# Nanobody replacements against ribosomal protein bS6

The target was small ribosomal subunit protein bS6 from Fibrobacter sp.

Target sequence: MKRPYESMVVFDGTLPDDVLQKEQQMVEDLLKQSASFEKTDVWGKRQLAYTIKKKKTGYYCLFLYEGEGDTVIALDKYIKLNDRVLRHLTVQRNVKNDIARAAAAARREKSPESDLPIQIDDENE

Starting nanobody, numbered sequentially along the chain: QVQLVESGGGLVQAGGSLRLSCAASGSIFIINIMGWYRQAPGKERELVAAILIALGTTYYADSVKGRFTISRDNAKNTVYLQMNSLKPEDTAVYYCAALLWFGTEWYWGQGTQVTVSS

The two are predicted to dock like this:
């Protein structure tokens, strides 16, 4: 049974735009092979909270698709072999669970935020 | 790190309207989920409206459906809450909160007071 997924893929933001466009297309093509690809939301070049692979800028692409676990595994394998990807995260989208998570957040203690930097995982080896 | 700044609160008569804004600034992040919350004196803080940023899917608490509208401006990392047909029971401190991609914690604004007089 196909399920809705969102995959945020962060490419090396120092790459030329035509290279980034090709990288985006390669992911879209991979997803189309085994999933119902919906769209890519391009959030563009953004400064990273921490350097990843000695890069300070990421190019953020969010891929929306419906697929099965095999699609997610295939994407993960492709990303891990792609040196141009700084990090990625795939979530299975469940609107009811996302709203429940937001509702549960209401019960957290409010505080003035001295936020610690988010630890950004490098793509494993 | 990200900072959330609410604006647009104030005093308004019943039947009136207000538009709240929540602007995200600071270190680079992409918002995954954004919510508006409110807390009246002596009550628990409650989710009023939420938006899943990528899909655009919205949620509203039953008490505000048809009166409040959440919207986004992705280019500005800003989310809005248009509050129409306000009632005295809408009086509360309103907070925005966001869950970021690659993050596990919610970031909260300081809150903005909304007071609806009859």

All structures and binding effects described here were predicted by computation, and none is an experimental result.

1. A54S, in CDR2 of the nanobody, improved predicted binding. Ala54 had only grazed Glu6, Lys39, Asp41 and Leu62 on the target's strands, whereas serine formed a hydrogen bond to Glu6. A small hydroxyl suits a carboxylate, and this bond probably outweighed two losses elsewhere: nanobody Arg45 no longer bonded to the backbone of target Ala106, and nanobody Leu55 left target Leu64. The A54S candidate became the working design.

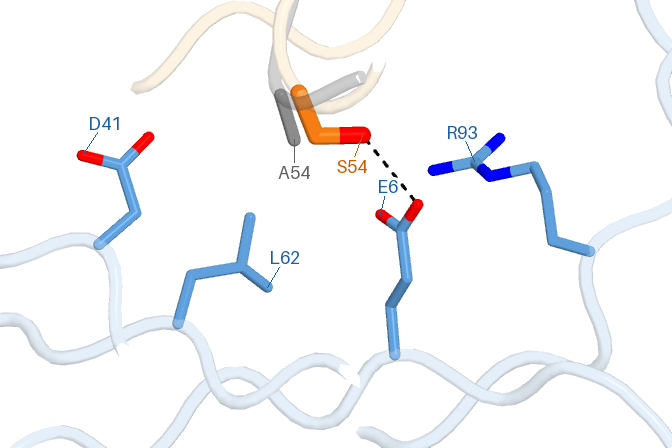
A54S, with the old side chain in gray, the new one in orange, and target Glu6, Asp41, Leu62 and Arg93 in blue. In every panel, a dashed line is a polar contact in that particular model; the text counts only contacts that most of the models share.

2. N32W, in CDR1, scored far below the working design. Asn32 had made a hydrogen bond to Arg93 in a target loop, and with tryptophan the complex could not be modelled reliably. Tryptophan is much larger and has no side-chain oxygen to accept a bond from arginine, so either change could have been responsible.

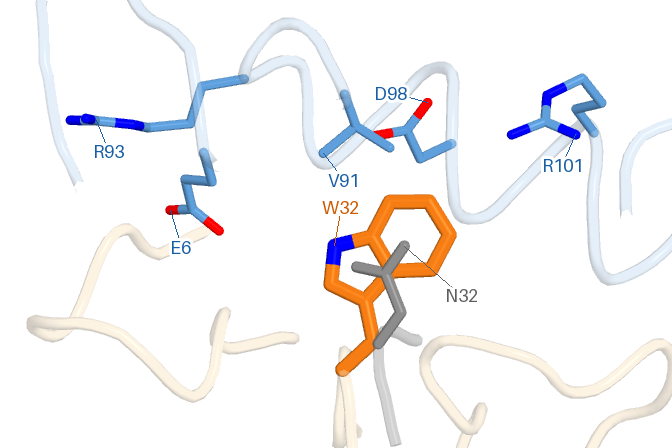
N32W with target Glu6, Val91, Arg93, Asp98 and Arg101.

3. L55D, in CDR2, brought a large predicted loss. Leu55 had rested against target Arg93, and the aspartate candidate had no dependable placement on the target. Although aspartate can pair with arginine, it gives up leucine's nonpolar surface and may have put a negative charge too near target Glu6.

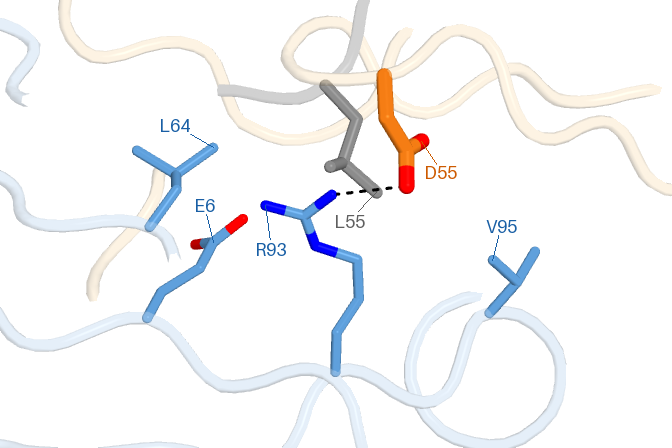
L55D with target Glu6, Leu64, Arg93 and Val95.

4. I33N, in CDR1, was predicted to weaken binding sharply. Ile33 had lain against Asp98 on the target's helix, but asparagine hardly reached that residue. The position seemed to depend on close nonpolar contact, even beside an acidic side chain.

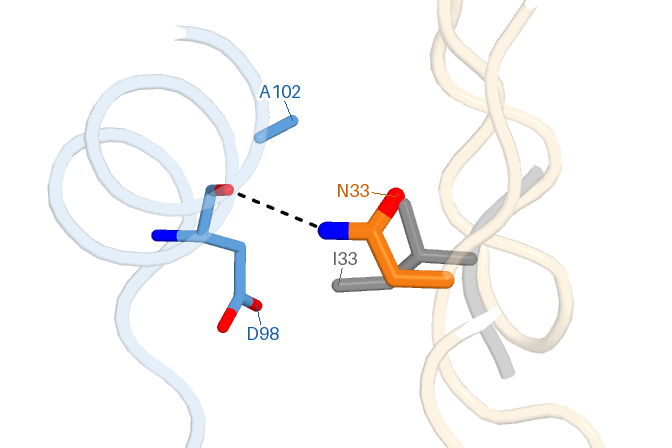
I33N with target Asp98 and Ala102.

5. S27Y, in CDR1, was expected to hurt binding substantially. Ser27 had made only glancing contact with target Gln47, and the tyrosine candidate gave no trustworthy model of the complex. The ring may have crowded the target or disturbed CDR1, but so light an original contact did not explain the result.

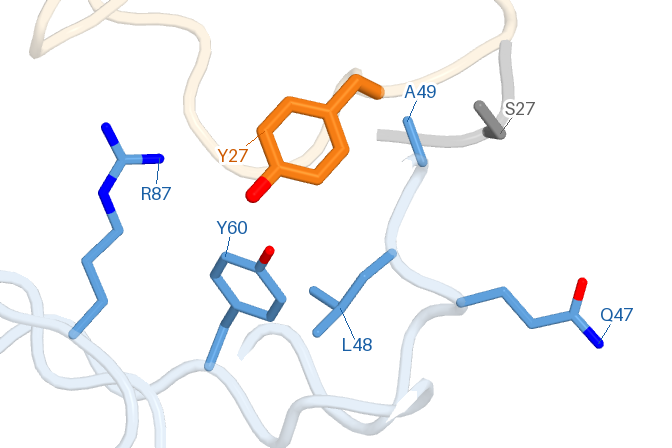
S27Y laid onto the working design's pose, with target Gln47, Leu48, Ala49, Tyr60 and Arg87.

6. F102I, in CDR3, greatly reduced predicted binding. Phe102 had covered Met8, Val10, Arg87, His88 and Leu89 on the target's strands. With isoleucine, the binding arrangement became uncertain. Isoleucine is also hydrophobic, so the likely requirement was the reach and flat face of the aromatic ring.

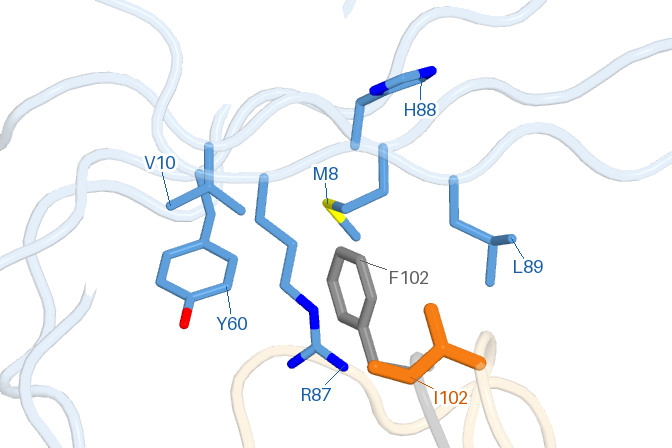
F102I laid onto the working design's pose, with target Met8, Val10, Tyr60, Arg87, His88 and Leu89.

7. W106F, also in CDR3, scored well below the working design. Trp106 had lain over Ala102 and Ala105 of the target's helix, and no reliable complex emerged with phenylalanine. Alanines leave a shallow nonpolar surface, which the broader indole of tryptophan probably covered better.

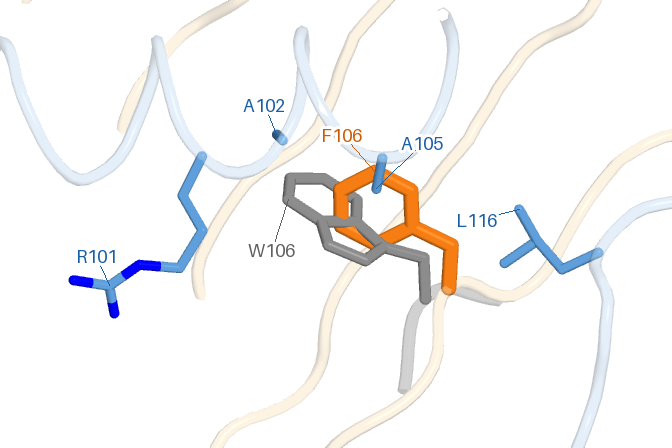
W106F with target Arg101, Ala102, Ala105 and Leu116.

8. S54T, in CDR2, gave a predicted loss. Threonine kept the hydrogen bond that Ser54 had made to target Glu6 and added contact with target Leu62, so the contacts alone did not account for the outcome. Its extra methyl group may have fitted awkwardly in a space suited to serine. Ser54 was retained.

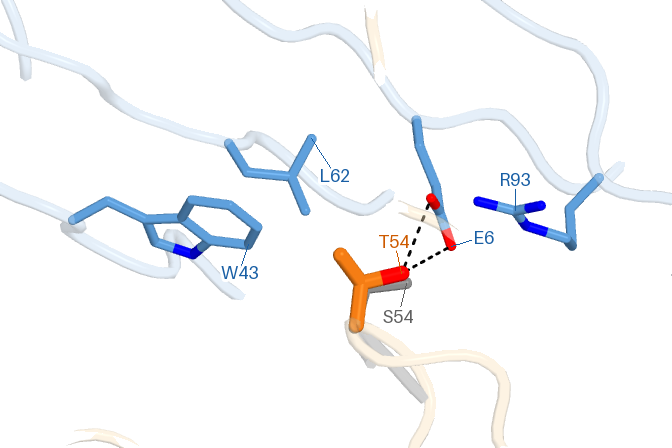
S54T with target Glu6, Trp43, Leu62 and Arg93.

9. I30L, in CDR1, was predicted to weaken binding markedly. Ile30 had nestled among target Met8, Trp43, Arg46 and Tyr60, while the leucine candidate could not be positioned with confidence. The two side chains have the same size but branch at different carbons, which suggested that shape mattered in this largely nonpolar site.

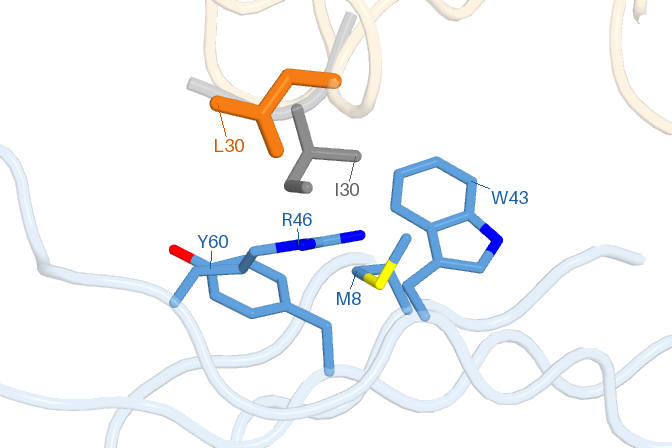
I30L with target Met8, Trp43, Arg46 and Tyr60.

10. With W101F, in CDR3, predicted binding was much reduced. Trp101 had spanned Glu6, Met8, Leu62, Leu89 and Val91 on the target's strands, and phenylalanine left the modelled complex in doubt. A single ring was probably too small for this wide, mostly hydrophobic patch.

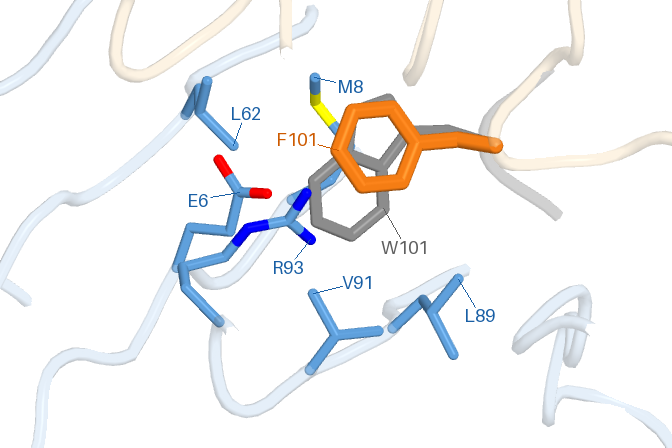
W101F with target Glu6, Met8, Leu62, Leu89, Val91 and Arg93.

11. L55F, in CDR2, scored below the working design. Phenylalanine kept leucine's contact with target Arg93 and also reached target Glu6, Glu38 and Leu64. Elsewhere, nanobody Arg45 exchanged its packing against target Ala106 for a hydrogen bond to that residue's backbone, and nanobody Arg72 came close to target Lys39. Repulsion between these positive charges may have contributed, as may a ring lying beside acidic residues. Taken with L55D, this pointed to a medium-sized aliphatic side chain at position 55.

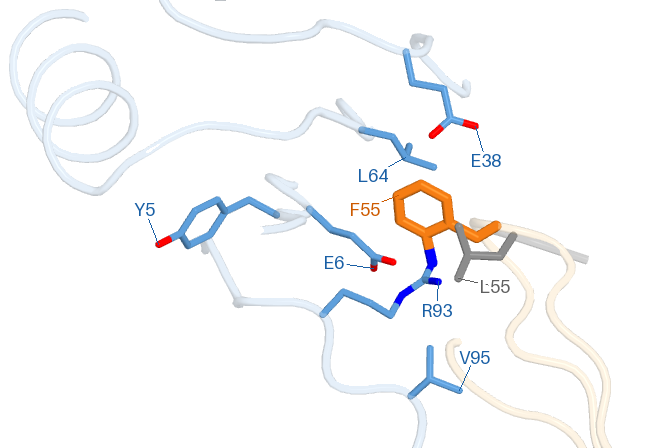
L55F with target Tyr5, Glu6, Glu38, Leu64, Arg93 and Val95.

12. A50M, in CDR2, produced a predicted gain. Ala50 had scarcely reached target Ile99, whereas methionine lay against Asp98, Ile99 and Ala102 of the target's helix. Its long, flexible side chain probably filled space that alanine had left empty. Nearby, nanobody Leu52 moved from target Val95 to Arg93, and nanobody Leu55 from target Arg93 to Leu64. The working design now carried A50M/A54S.

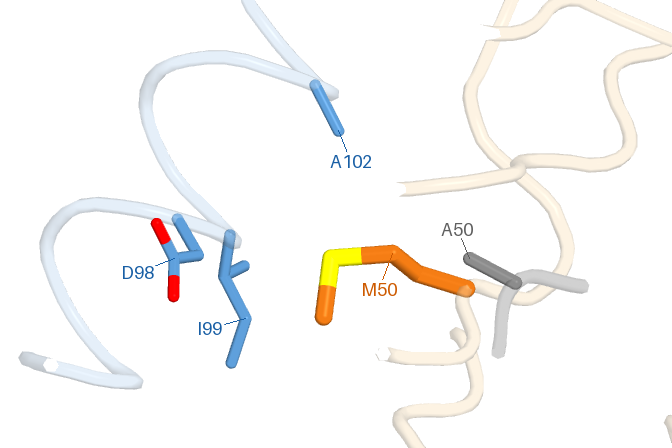
A50M with target Asp98, Ile99 and Ala102.

13. W106F, made this time on A50M/A54S, was expected to hurt binding severely. In this background Trp106 had touched target Arg101 as well as Ala102 and Ala105. Phenylalanine again yielded no credible arrangement, so Met50 apparently did not compensate for a smaller ring on the same target helix.

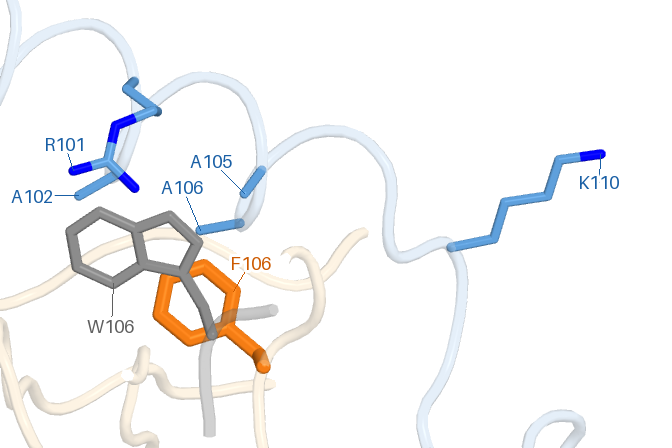
W106F with target Arg101, Ala102, Ala105, Ala106 and Lys110.

14. L52I, in CDR2, was predicted to strengthen binding. Leu52 had contacted target Arg93 and Asp98, and isoleucine kept both while also reaching Val95. Nanobody Leu55 returned from target Leu64 to Arg93. Branching closer to the backbone seemed to fit the place where the target's loop meets its helix. The replacement was kept, making A50M/L52I/A54S the working design.

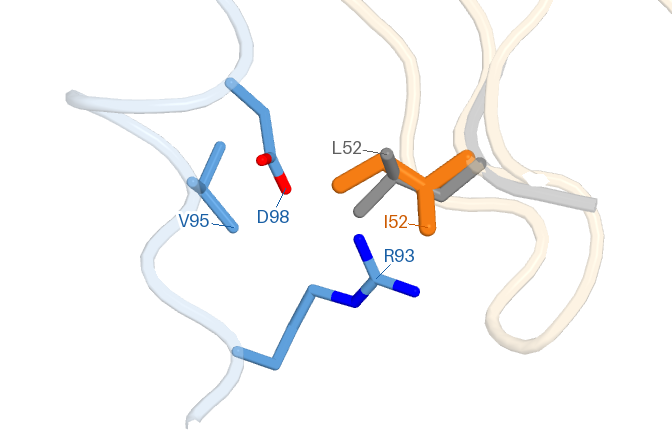
L52I with target Arg93, Val95 and Asp98.

15. I30L, repeated on A50M/L52I/A54S, reduced predicted binding. Ile30 had touched target Met8, Trp43, Arg46 and Tyr60, but leucine kept only Tyr60. Nanobody Phe29 moved against target Trp43, Arg46 and Tyr60, while nanobody Ile28 lost target Ala49 and nanobody Ile53 lost target Trp43. CDR1 appeared to rearrange without recovering the fit that isoleucine had provided.

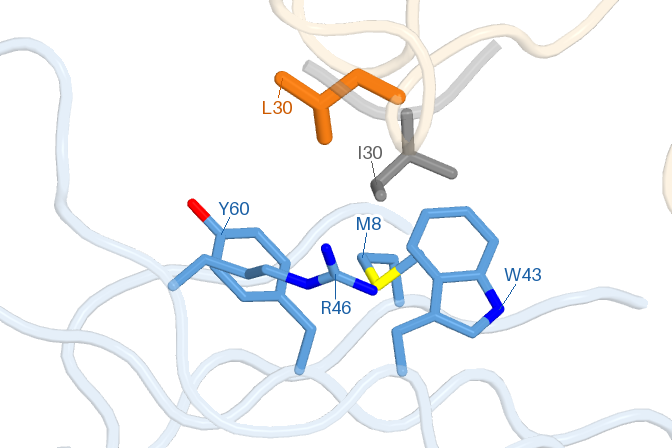
I30L with target Met8, Trp43, Arg46 and Tyr60.

16. W106F on A50M/L52I/A54S led to a large predicted loss. Phenylalanine kept tryptophan's contacts with target Ala102 and Ala105, added Ala106 and made a backbone-to-backbone hydrogen bond with Ala105, but the nanobody shifted on the target. Its Tyr59 gained contact with target Val95, and its Leu99 with target Arg101 and Ala105. Meanwhile, its Ile28 left target Ala49, its Ile33 left target Asp98, and its Tyr37 lost a hydrogen bond to the backbone of target Ala102. Across the backgrounds, the larger ring seemed to help hold the whole nanobody in position.

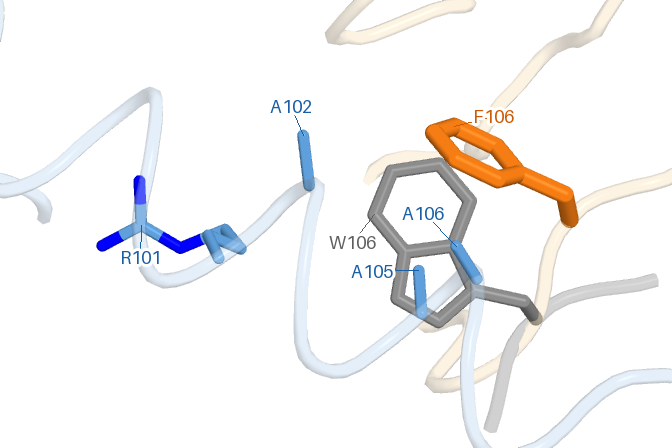
W106F with target Arg101, Ala102, Ala105 and Ala106.

The best design overall was A50M/L52I/A54S, with every replacement in CDR2. It scored far above the starting nanobody in predicted binding, and its interface was modelled with confidence.

Final sequence: QVQLVESGGGLVQAGGSLRLSCAASGSIFIINIMGWYRQAPGKERELVAMIIISLGTTYYADSVKGRFTISRDNAKNTVYLQMNSLKPEDTAVYYCAALLWFGTEWYWGQGTQVTVSS

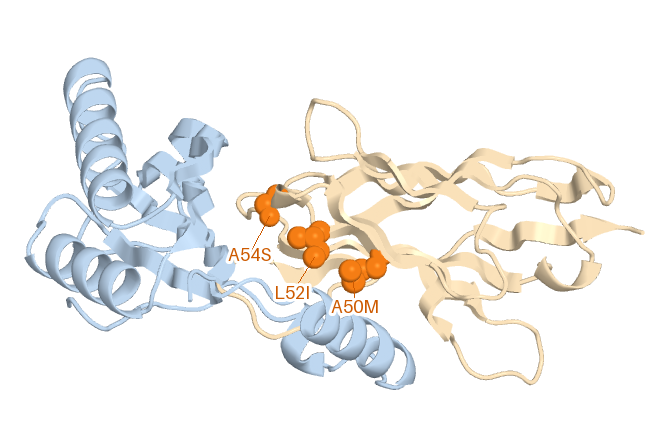
The final complex, with the target in pale blue, the nanobody in pale orange and the side chains that differ from the start as orange spheres.

On the target's strands, the predictions favored broad aromatic side chains at nanobody positions 101 and 102, with tryptophan and phenylalanine covering the patch around target Met8 and Leu89. They also favored isoleucine at position 30, against target Trp43 and Tyr60, and a small serine at 54, bonded to target Glu6. At target Arg93, they preferred the hydrogen bond from nanobody Asn32 and aliphatic contact from Ile52 and Leu55.

Along the target's helix, the predictions favored nonpolar coverage by nanobody Ile33, Met50, Ile52 and Trp106. Nanobody Tyr37, Leu47, Tyr59 and Trp108 also lay against this helix, though they were not varied.

The predictions argued against smaller side chains at 101, 102 and 106, bulky rings at 27, 32 and 55, asparagine at 33 and aspartate at 55. Even leucine at 30 and threonine at 54 were expected to hurt. Overall, they favored keeping the aromatic anchors and refining the fit of CDR2, and extra contacts alone did not ensure a predicted gain.